Student: The target is tRNA N6-adenosine threonylcarbamoyltransferase from the Terrabacteria group: MADTALPEDFTILAVETSCDETAAAVVRGGRTIISNVVASQMDEHRRYGGIVPEVASRQHILALDPVVRQALAPLPGGWADVHAVAATYGPGLSGALMTGLNAAKSMAWMRDLPFVGVNHIEAHIYANWLHAERPDAERAPEPQFPLVALVVSGGHTLLALLEGHGCYRLLGQTRDDAAGEAFDKAARIMGLGFPGGPAIERAASNAPGGVTLPRAWLRDSYDFSFSGLKTAVLHQVQGRAQREAKVTPKSAERRTQSARQASAAPESSRSAKPEHPDRFIAQLAFAFQESVVDVLVTKTVDAARAFGATEVLLAGGVAANTRLREELARRSPVPVRVPPLSLCTDNAAMIAAAAFYRFADGRQDGWDLDVAPGLRLA

The starting design is a 70-residue minibinder: DDEERIIDEEIEELRRLLERVREARRNGEDTEDAEFELIIFIFRLFNEYPDNHELFARLRQVLHDFYNSN

This is the structural model for those sequences.
């Protein structure tokens, strides 16, 4: 690239296959979503009998091709309008990553297009740059450095300082469970179902207070720990069952059975109806959510102050939690950005957003780029 | 040797796939299906021979010659 800025209409096709979704997107100028297509892996599992073991090359491309075609459909020139290709190369499941990375490489290679691999964790942060096609007067300004980013998902929980594009400093991370993982485990203990994040949020939404759960502050660090909170939830459930067994064994057996049934069986139409969860379970779900949110927000706000952040960015699938968003916005000393909820979960538009700044810096990857399932942010 | 024989075999396969593209053009047909088979072919090679730079350089030359000839 000897010299020049990217065209204003620089258009990236991106592919995301790091876990259980197959996705493709087209993003213009690093921010404008032209298309964002996500296909469920559950439906593809049925059609192809599973993604992971040694599915023939043809079957992998056949699963991805409709998603890519749909992503390209809004472009009048199709591939002729695409300037570059991006794909997630890590972290994620090795077989899933290989499929998307090598498919993206083959499409780019055949068309002699530049190519980059993108870090999935980085991409979640860059979801904060995206917007739908809209008049210029309604476009949000770009996030302004320095930034503190809180990434919270099923697989990651970390706090990072960003001083520029590609300039990351890991401030802290979980020492055990990720926040989303903690929600899933606690929900299972409480009999609330999967995925645990939304299930706990629903159960907590009408709860009175009255239960308090501990916070693992991990003093003098920006690290997190959530595994002890799961244990505290378990003790609360077990303690209630024991107290009820002492007073009225017949009544306690029915309550204990109800809690176990909710956790053990898929929701039949009766259990999922407008019935509210057990009052104790609702209180416990609220307390669990409050404990997680309190630690996440406190450390994020502390980091934003300590490092002079201009803005705070929230990213990852746990960012969909309303209580987290509300408390972070309320307590932050600086503006807080959250992507639209549809962009908080895995998608390819965020891959394209992150890739744009690699291409703008004149960087691209070679065709021998390999997957990195254990890739870290920093 | 065996590595050169493998490269020659994959080049011959690329030539067969490109001939299907040429045939579709001669018949006035849409070349998209034939070109999709090229994508599947290259995808397989990235899975099987990701570090074989000589293979991909040779394939690139064949592809370049095909699209710059008539």
């Amino acid at each position: 690239m000897a010299d020049t800025a990217l065209p204003e209409d620089f258009t990236i096709l991106a592919v995301e296959t790091s876990c259980d979704e197959t996705a493709a997107a087209v993003v213009r100028g690093g921010r404008t979503i032209i298309s964002n297509v996500v296909a469920s892996q559950m439906d593809e599992h049925r059609r192809y009998g599973g993604i992971v073991p040694e599915v023939a090359s043809r079957q992998h491309i056949l699963a991805l091709d409709p998603v890519v075609r749909q992503a390209l459909a809004p472009l009048p020139g199709g591939w002729a309008d695409v300037h570059a290709v991006a794909a997630t190369y890590g972290p994620g499941l090795s077989g899933a990553l290989m499929t998307g990375l090598n498919a993206a490489k083959s499409m780019a290679w055949m068309r002699d297009l530049p190519f980059v691999g993108v870090n999935h964790i980085e991409a979640h942060i860059y979801a904060n740059w995206l917007h739908a096609e809209r008049p210029d007067a309604e476009r949000a300004p770009e996030p302004q450095f320095p930034l503190v980013a809180l990434v919270v998902s099923g697989g990651h929980t970390l706090l990072a300082l960003l001083e520029g594009h590609g300039c990351y400093r890991l401030l802290g991370q979980t020492r055990d469970d990720a926040a989303g993982e903690a929600f899933d485990k606690a929900a299972r203990i409480m009999g609330l179902g999967f995925p645990g994040g939304p299930a706990i949020e629903r159960a907590a939404s009408n709860a009175p207070g009255g239960v308090t759960l501990p916070r693992a502050w991990l003093r003098d660090s920006y690290d997190f720990s959530f595994s002890g909170l799961k244990t505290a939830v378990l003790h609360q459930v077990q303690g209630r069952a024991q107290r009820e067994a002492k007073v009225t064994p017949k009544s306690a057996e029915r309550r204990t059975q109800s809690a176990r049934q909710a956790s053990a069986a898929p929701e039949s139409s009766r259990s999922a109806k407008p019935e509210h969860p057990d009052r104790f379970i609702a209180q416990l779900a609220f307390a669990f959510q409050e404990s997680v949110v309190d630690v996440l927000v406190t450390k994020t706000v502390d980091a934003a102050r300590a490092f002079g952040a201009t803005e705070v960015l929230l990213a990852g699938g746990v960012a969909a939690n309303t209580r987290l968003r509300e408390e972070l916005a309320r307590r932050s000393p600086v503006p807080v950005r959250v992507p639209p909820l549809s962009l908080c979960t895995d998608n390819a538009a965020m891959i394209a957003a992150a890739a744009f700044y690699r291409f703008a810096d004149g960087r691209q990857d070679g065709w021998d780029l390999d997957v990195a399932p254990g890739l870290r942010l920093a | 040797d065996d590595e050169e024989r493998i490269i020659d075999e994959e080049i011959e396969e690329l030539r067969r796939l490109l001939e299907r593209v040429r045939e579709a053009r001669r018949n006035g047909e849409d070349t998209e299906d034939a070109e999709f088979e090229l994508i599947i072919f290259i995808f397989r090679l990235f899975n099987e021979y990701p570090d074989n730079h000589e293979l991909f350089a040779r394939l690139r030359q064949v592809l370049h010659d095909f699209y710059n000839s008539n």

Where do they meet?

Tutor: Every structure and outcome here is predicted, and none is measured. The target offers a mostly helical site, with nonpolar Ile61, Leu62, Met107, Trp109 and Met110 among polar and charged residues. The binder's second helix supplies most contacts, while its third covers target Trp109. The starting design is our reference until a mutant outranks it.

Student: What does I40Y+L59F do to the binder?

Tutor: It ranks far worse. Binder Ile40 lies against target Arg58 and Ile61, whereas tyrosine keeps only Arg58. Nearby binder Phe43 also loses target Ser57 and His60, so the added bulk may disturb packing. Position 59 touches target Trp109 either way.

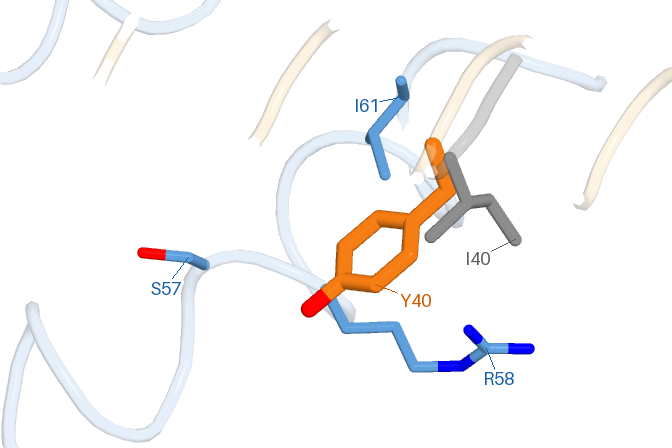
I40Y beside target Ser57, Arg58 and Ile61, with the old side chain gray, the new one orange and target residues blue. In every panel, a dashed line is a polar contact in that particular model; the description keeps to bonds found in a majority of the models.

Student: And I39L+F43M?

Tutor: The pair is predicted to be tolerated, without displacing the reference. Leucine at 39 keeps target Met107 and trades Met110 for Ser106. Methionine at 43 retains target Ile61, Asn102 and Ala103, but lacks the ring's reach to Ser57, His60 and Thr99. Both replacements are nonpolar, which may preserve enough packing.

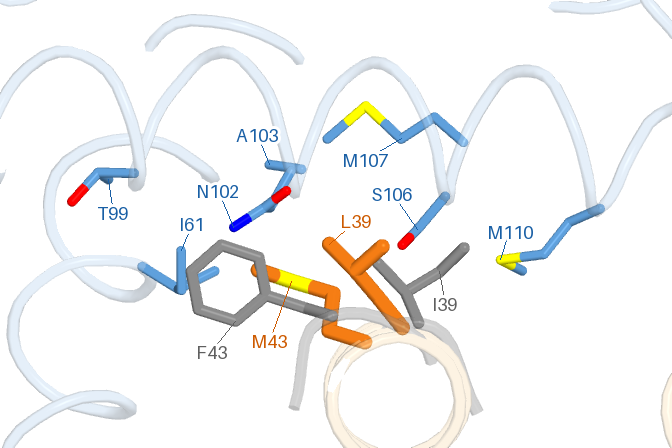
I39L+F43M among target Ile61, Asn102, Ser106 and Met107.

Student: How about I40A+F43N?

Tutor: Predicted affinity is lower. Binder Ala40 scarcely reaches target Arg58 and Ile61. Binder Asn43 hydrogen-bonds to the backbone of target Ala103 and, through its own backbone, to Ser106, but these bonds apparently cannot repay the packing lost at both positions.

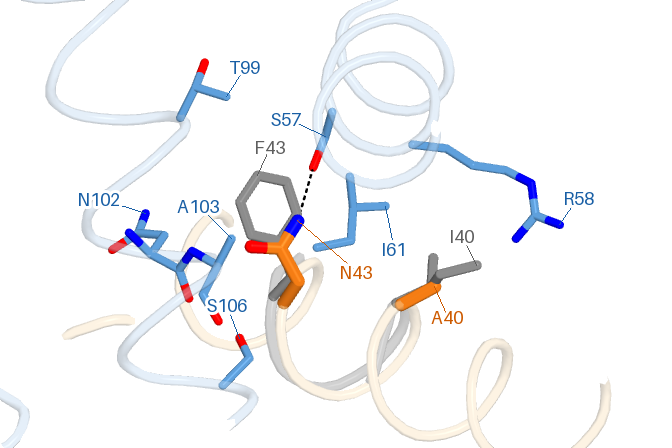
I40A+F43N near target Arg58, Ile61, Ala103 and Ser106.

Student: What happens with F36Y+I39S?

Tutor: It is far inferior by the score. Binder Phe36 rests on target Ile61, Leu62 and Asp65; tyrosine meets Asp65 and Arg69 instead. Serine at 39 gives up target Met107 and Met110 for a backbone hydrogen bond to Ser106. Both substitutions shed hydrophobic contact, a plausible cause.

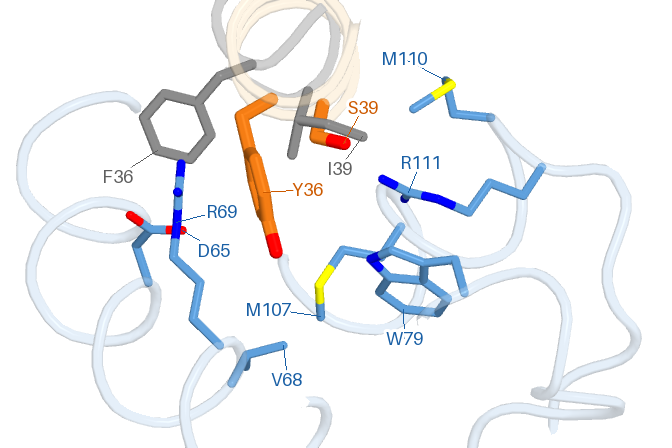
F36Y+I39S with target Asp65, Arg69, Met107 and Met110.

Student: And F36Y+L38Y?

Tutor: This mutant ranks much worse. It alters the binder's Phe36 ring and Leu38, which normally touches target Met110. Its placement is too uncertain for contacts to explain the result.

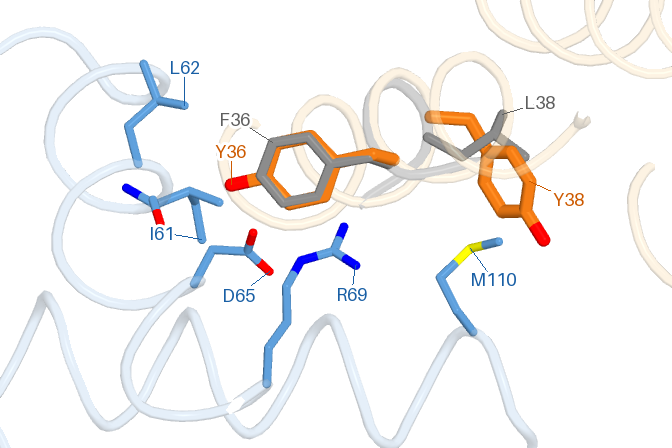
F36Y+L38Y overlaid on the earlier design's pose, near target Ile61, Leu62, Asp65 and Met110.

Student: How does F36L+D51E fare?

Tutor: It ranks about level, so the reference stays. Binder Leu36 keeps only target Asp65, although binder Ile39 now reaches target Ile61. In the binder's loop, the longer Glu51 meets target Trp367 and Asp368, bringing two negative charges close. Gains and losses may cancel.

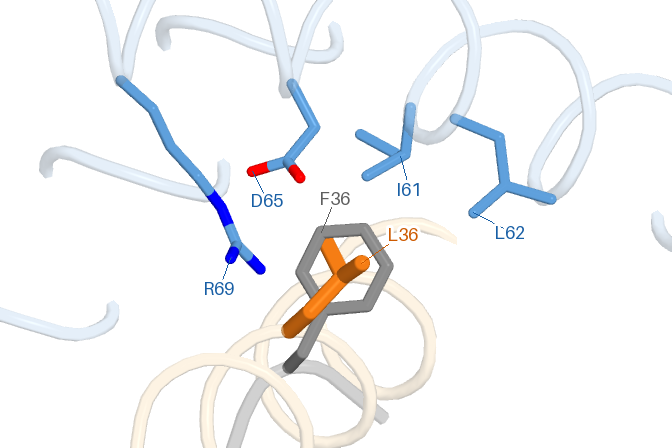
F36L beside target Ile61, Leu62, Asp65 and Arg69.

Student: What about F43Q+F46M?

Tutor: That is predicted to be very damaging. Glutamine at 43 retains only target Ile61 and Asn102. Methionine at 46 keeps target Lys105, Ser106, Trp109 and Trp367 but loses Asn102, which also loses its hydrogen bond with binder Asn47. Flexible chains probably fill this region less well than the two rings.

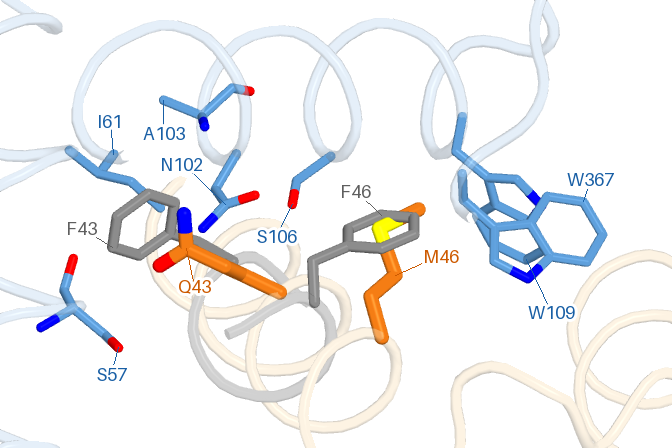
F43Q+F46M among target Ile61, Asn102, Trp109 and Trp367.

Student: And E37M+R60V?

Tutor: Predicted affinity is far lower. In the reference, binder Glu37 forms a salt bridge with target Arg58. Binder Arg60 pairs with target Asp112, lies along Trp109 and hydrogen-bonds to its backbone. Nonpolar side chains cannot supply those polar bonds, though the mutant has no reliable pose to inspect.

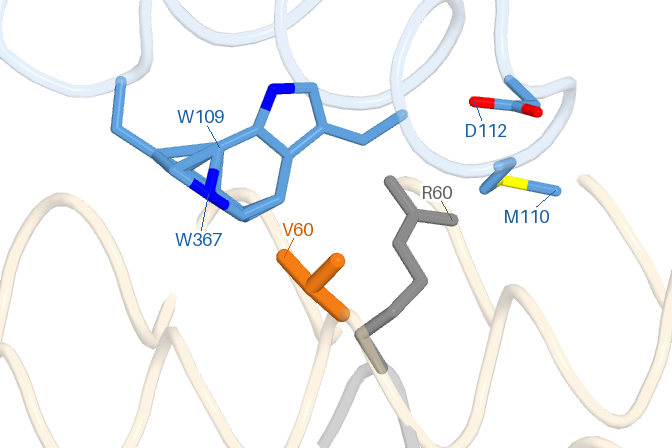
R60V near target Trp109, Met110 and Asp112.

Student: What comes of I42W+F43L?

Tutor: It ranks far worse. Binder Ile42 normally nestles against target Ser106, Trp109 and Met110. Tryptophan might crowd that spot while leucine underfills the space at 43, but the modelled arrangement is too doubtful to tell.

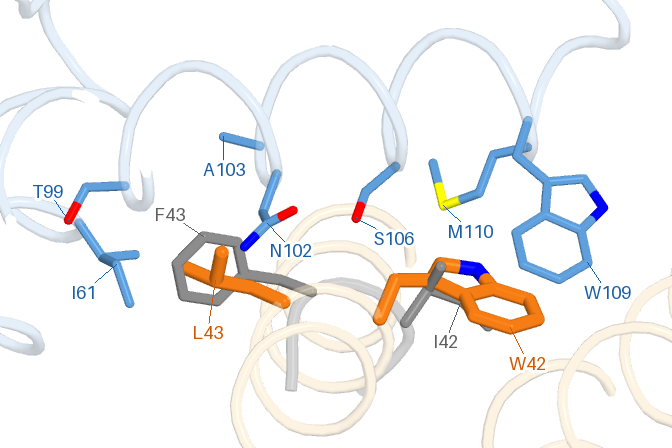
I42W+F43L with target Ile61, Ser106, Trp109 and Met110.

Student: And I42S+R44F?

Tutor: By the score it is inferior. Binder Ser42 keeps isoleucine's partners and adds a hydrogen bond to target Ser106. Binder Phe44 meets target Ser57 and Arg58, where arginine only grazes Ser57. These contacts do not explain the decline.

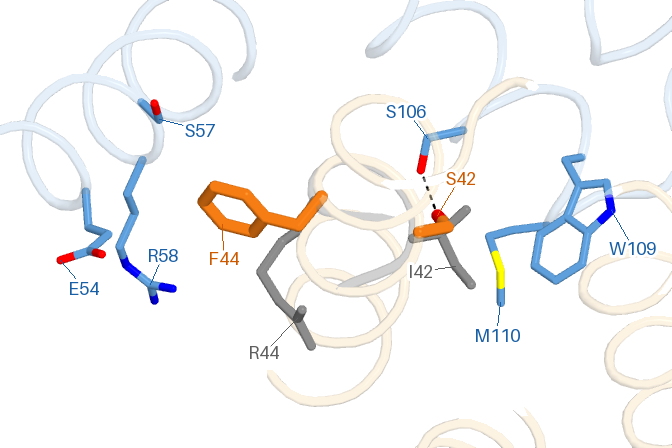
I42S+R44F near target Ser57, Arg58, Ser106 and Trp109.

Student: How about I39L+N47Q?

Tutor: It ranks better and becomes the reference, carrying both substitutions forward. Binder Leu39 keeps target Met107 and Met110 while adding Ile61 and Ser106. The longer amide at 47 switches its hydrogen bond from target Asn102 to Ser57. Broader packing may help, but I39L merely ties when paired with F43M, so neither substitution earns sole credit.

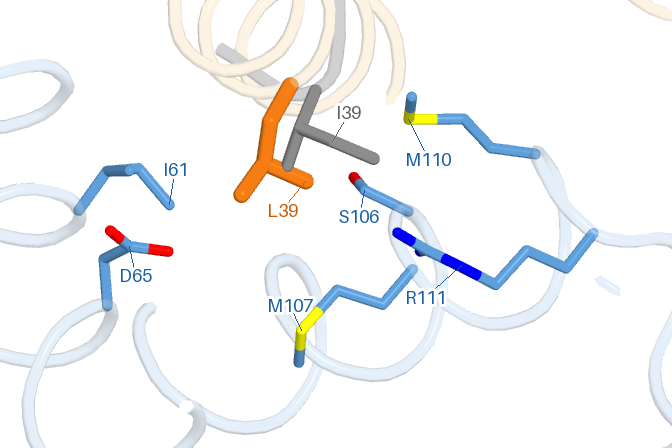
I39L among target Ile61, Ser106, Met107 and Met110.

Student: What does F36S+P50A do?

Tutor: It is predicted to be highly damaging. Serine at 36 hydrogen-bonds to target Asp65 but abandons Ile61 and Leu62. Loop position 50 hardly contacts the target either way. Lost hydrophobic surface could be responsible, as could a loop loosened by removing proline.

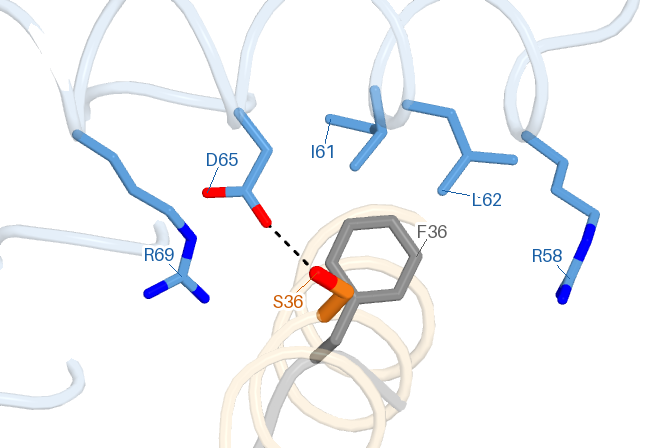
F36S beside target Ile61, Leu62 and Asp65.

Student: And E32K+R60I?

Tutor: Its predicted affinity is much lower. Binder Glu32 normally pairs with target Arg69, which lysine could repel, and isoleucine at 60 cannot bridge to target Asp112. With no trustworthy placement for the mutant, this remains inference.

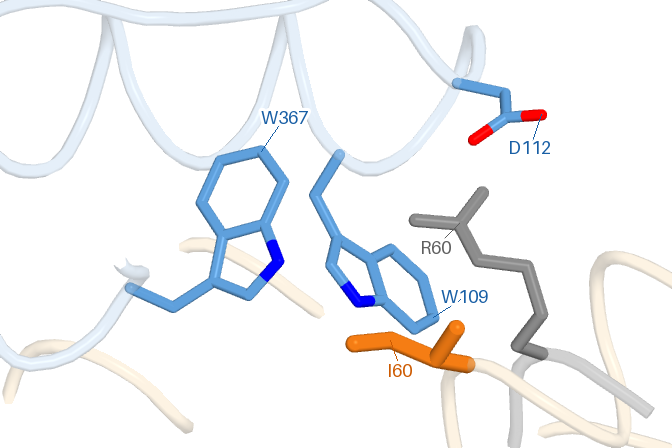
R60I near target Trp109, Asp112 and Trp367.

Student: What about L14F+F43Y?

Tutor: Superior by the score, it becomes the reference with both substitutions. Binder Phe14 reaches from the first helix to target Trp109, whereas leucine makes no lasting contact. Binder Tyr43 keeps the ring's packing and adds target His60, with a hydrogen bond that suits its hydroxyl. Binder Gln47 also moves its hydrogen bond from target Ser57 to Asn102. Either substitution, or both, could drive the gain.

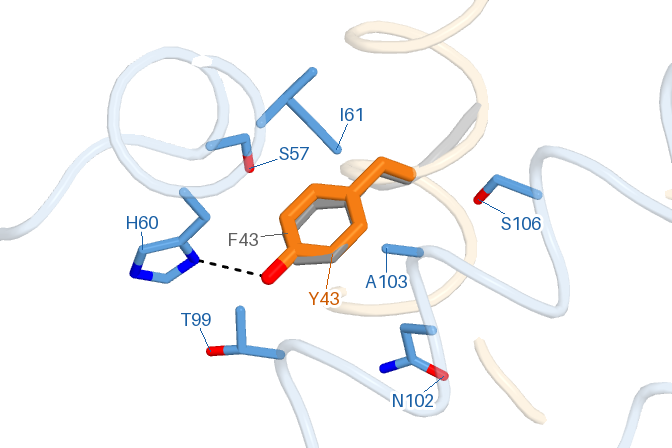
F43Y among target Ser57, His60, Ile61 and Asn102.

Student: And E12A+E32D?

Tutor: Predicted affinity is essentially unchanged, and the reference stays. Binder position 12 has no persistent target contact before or after. The shorter Asp32 loses the salt bridge to target Arg69, suggesting that this bridge contributes little.

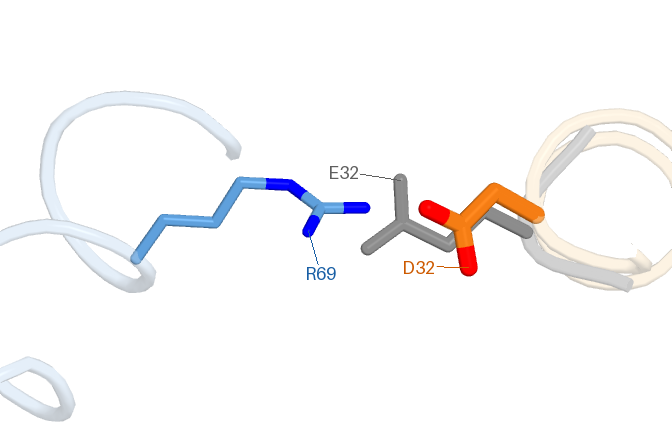
E32D with target Arg69.

Student: Which design ranks best overall?

Tutor: The one carrying L14F+I39L+F43Y+N47Q, which ranks better than the start and has a confidently predicted interface: DDEERIIDEEIEEFRRLLERVREARRNGEDTEDAEFELLIFIYRLFQEYPDNHELFARLRQVLHDFYNSN

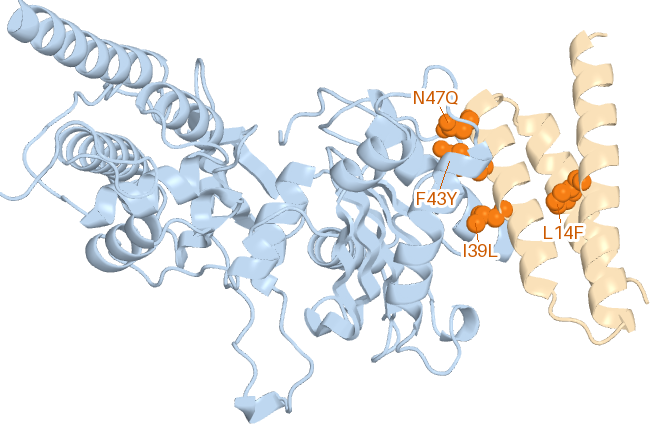
The final complex, with the target pale blue, the binder pale orange and side chains that differ from the start as orange spheres.

Student: So what does this target want from a binder?

Tutor: The predictions favor a hydrophobic face on the binder's second helix: phenylalanine or leucine at 36, leucine at 39, isoleucines at 40 and 42, and rings at 43 and 46. Tyrosine at 43 and glutamine at 47 supply hydrogen bonds to target His60 and Asn102 while that packing is retained. Around target Trp109, the favored binder places Phe14, Phe56, Leu59, Leu63 and Arg60, which also pairs with target Asp112.

Because substitutions come in pairs, individual preferences are tentative. Still, the predictions argue against tyrosine or serine at 36, serine at 39, much smaller or larger residues at 40 and 42, amides at 43, and nonpolar replacements for binder Arg60.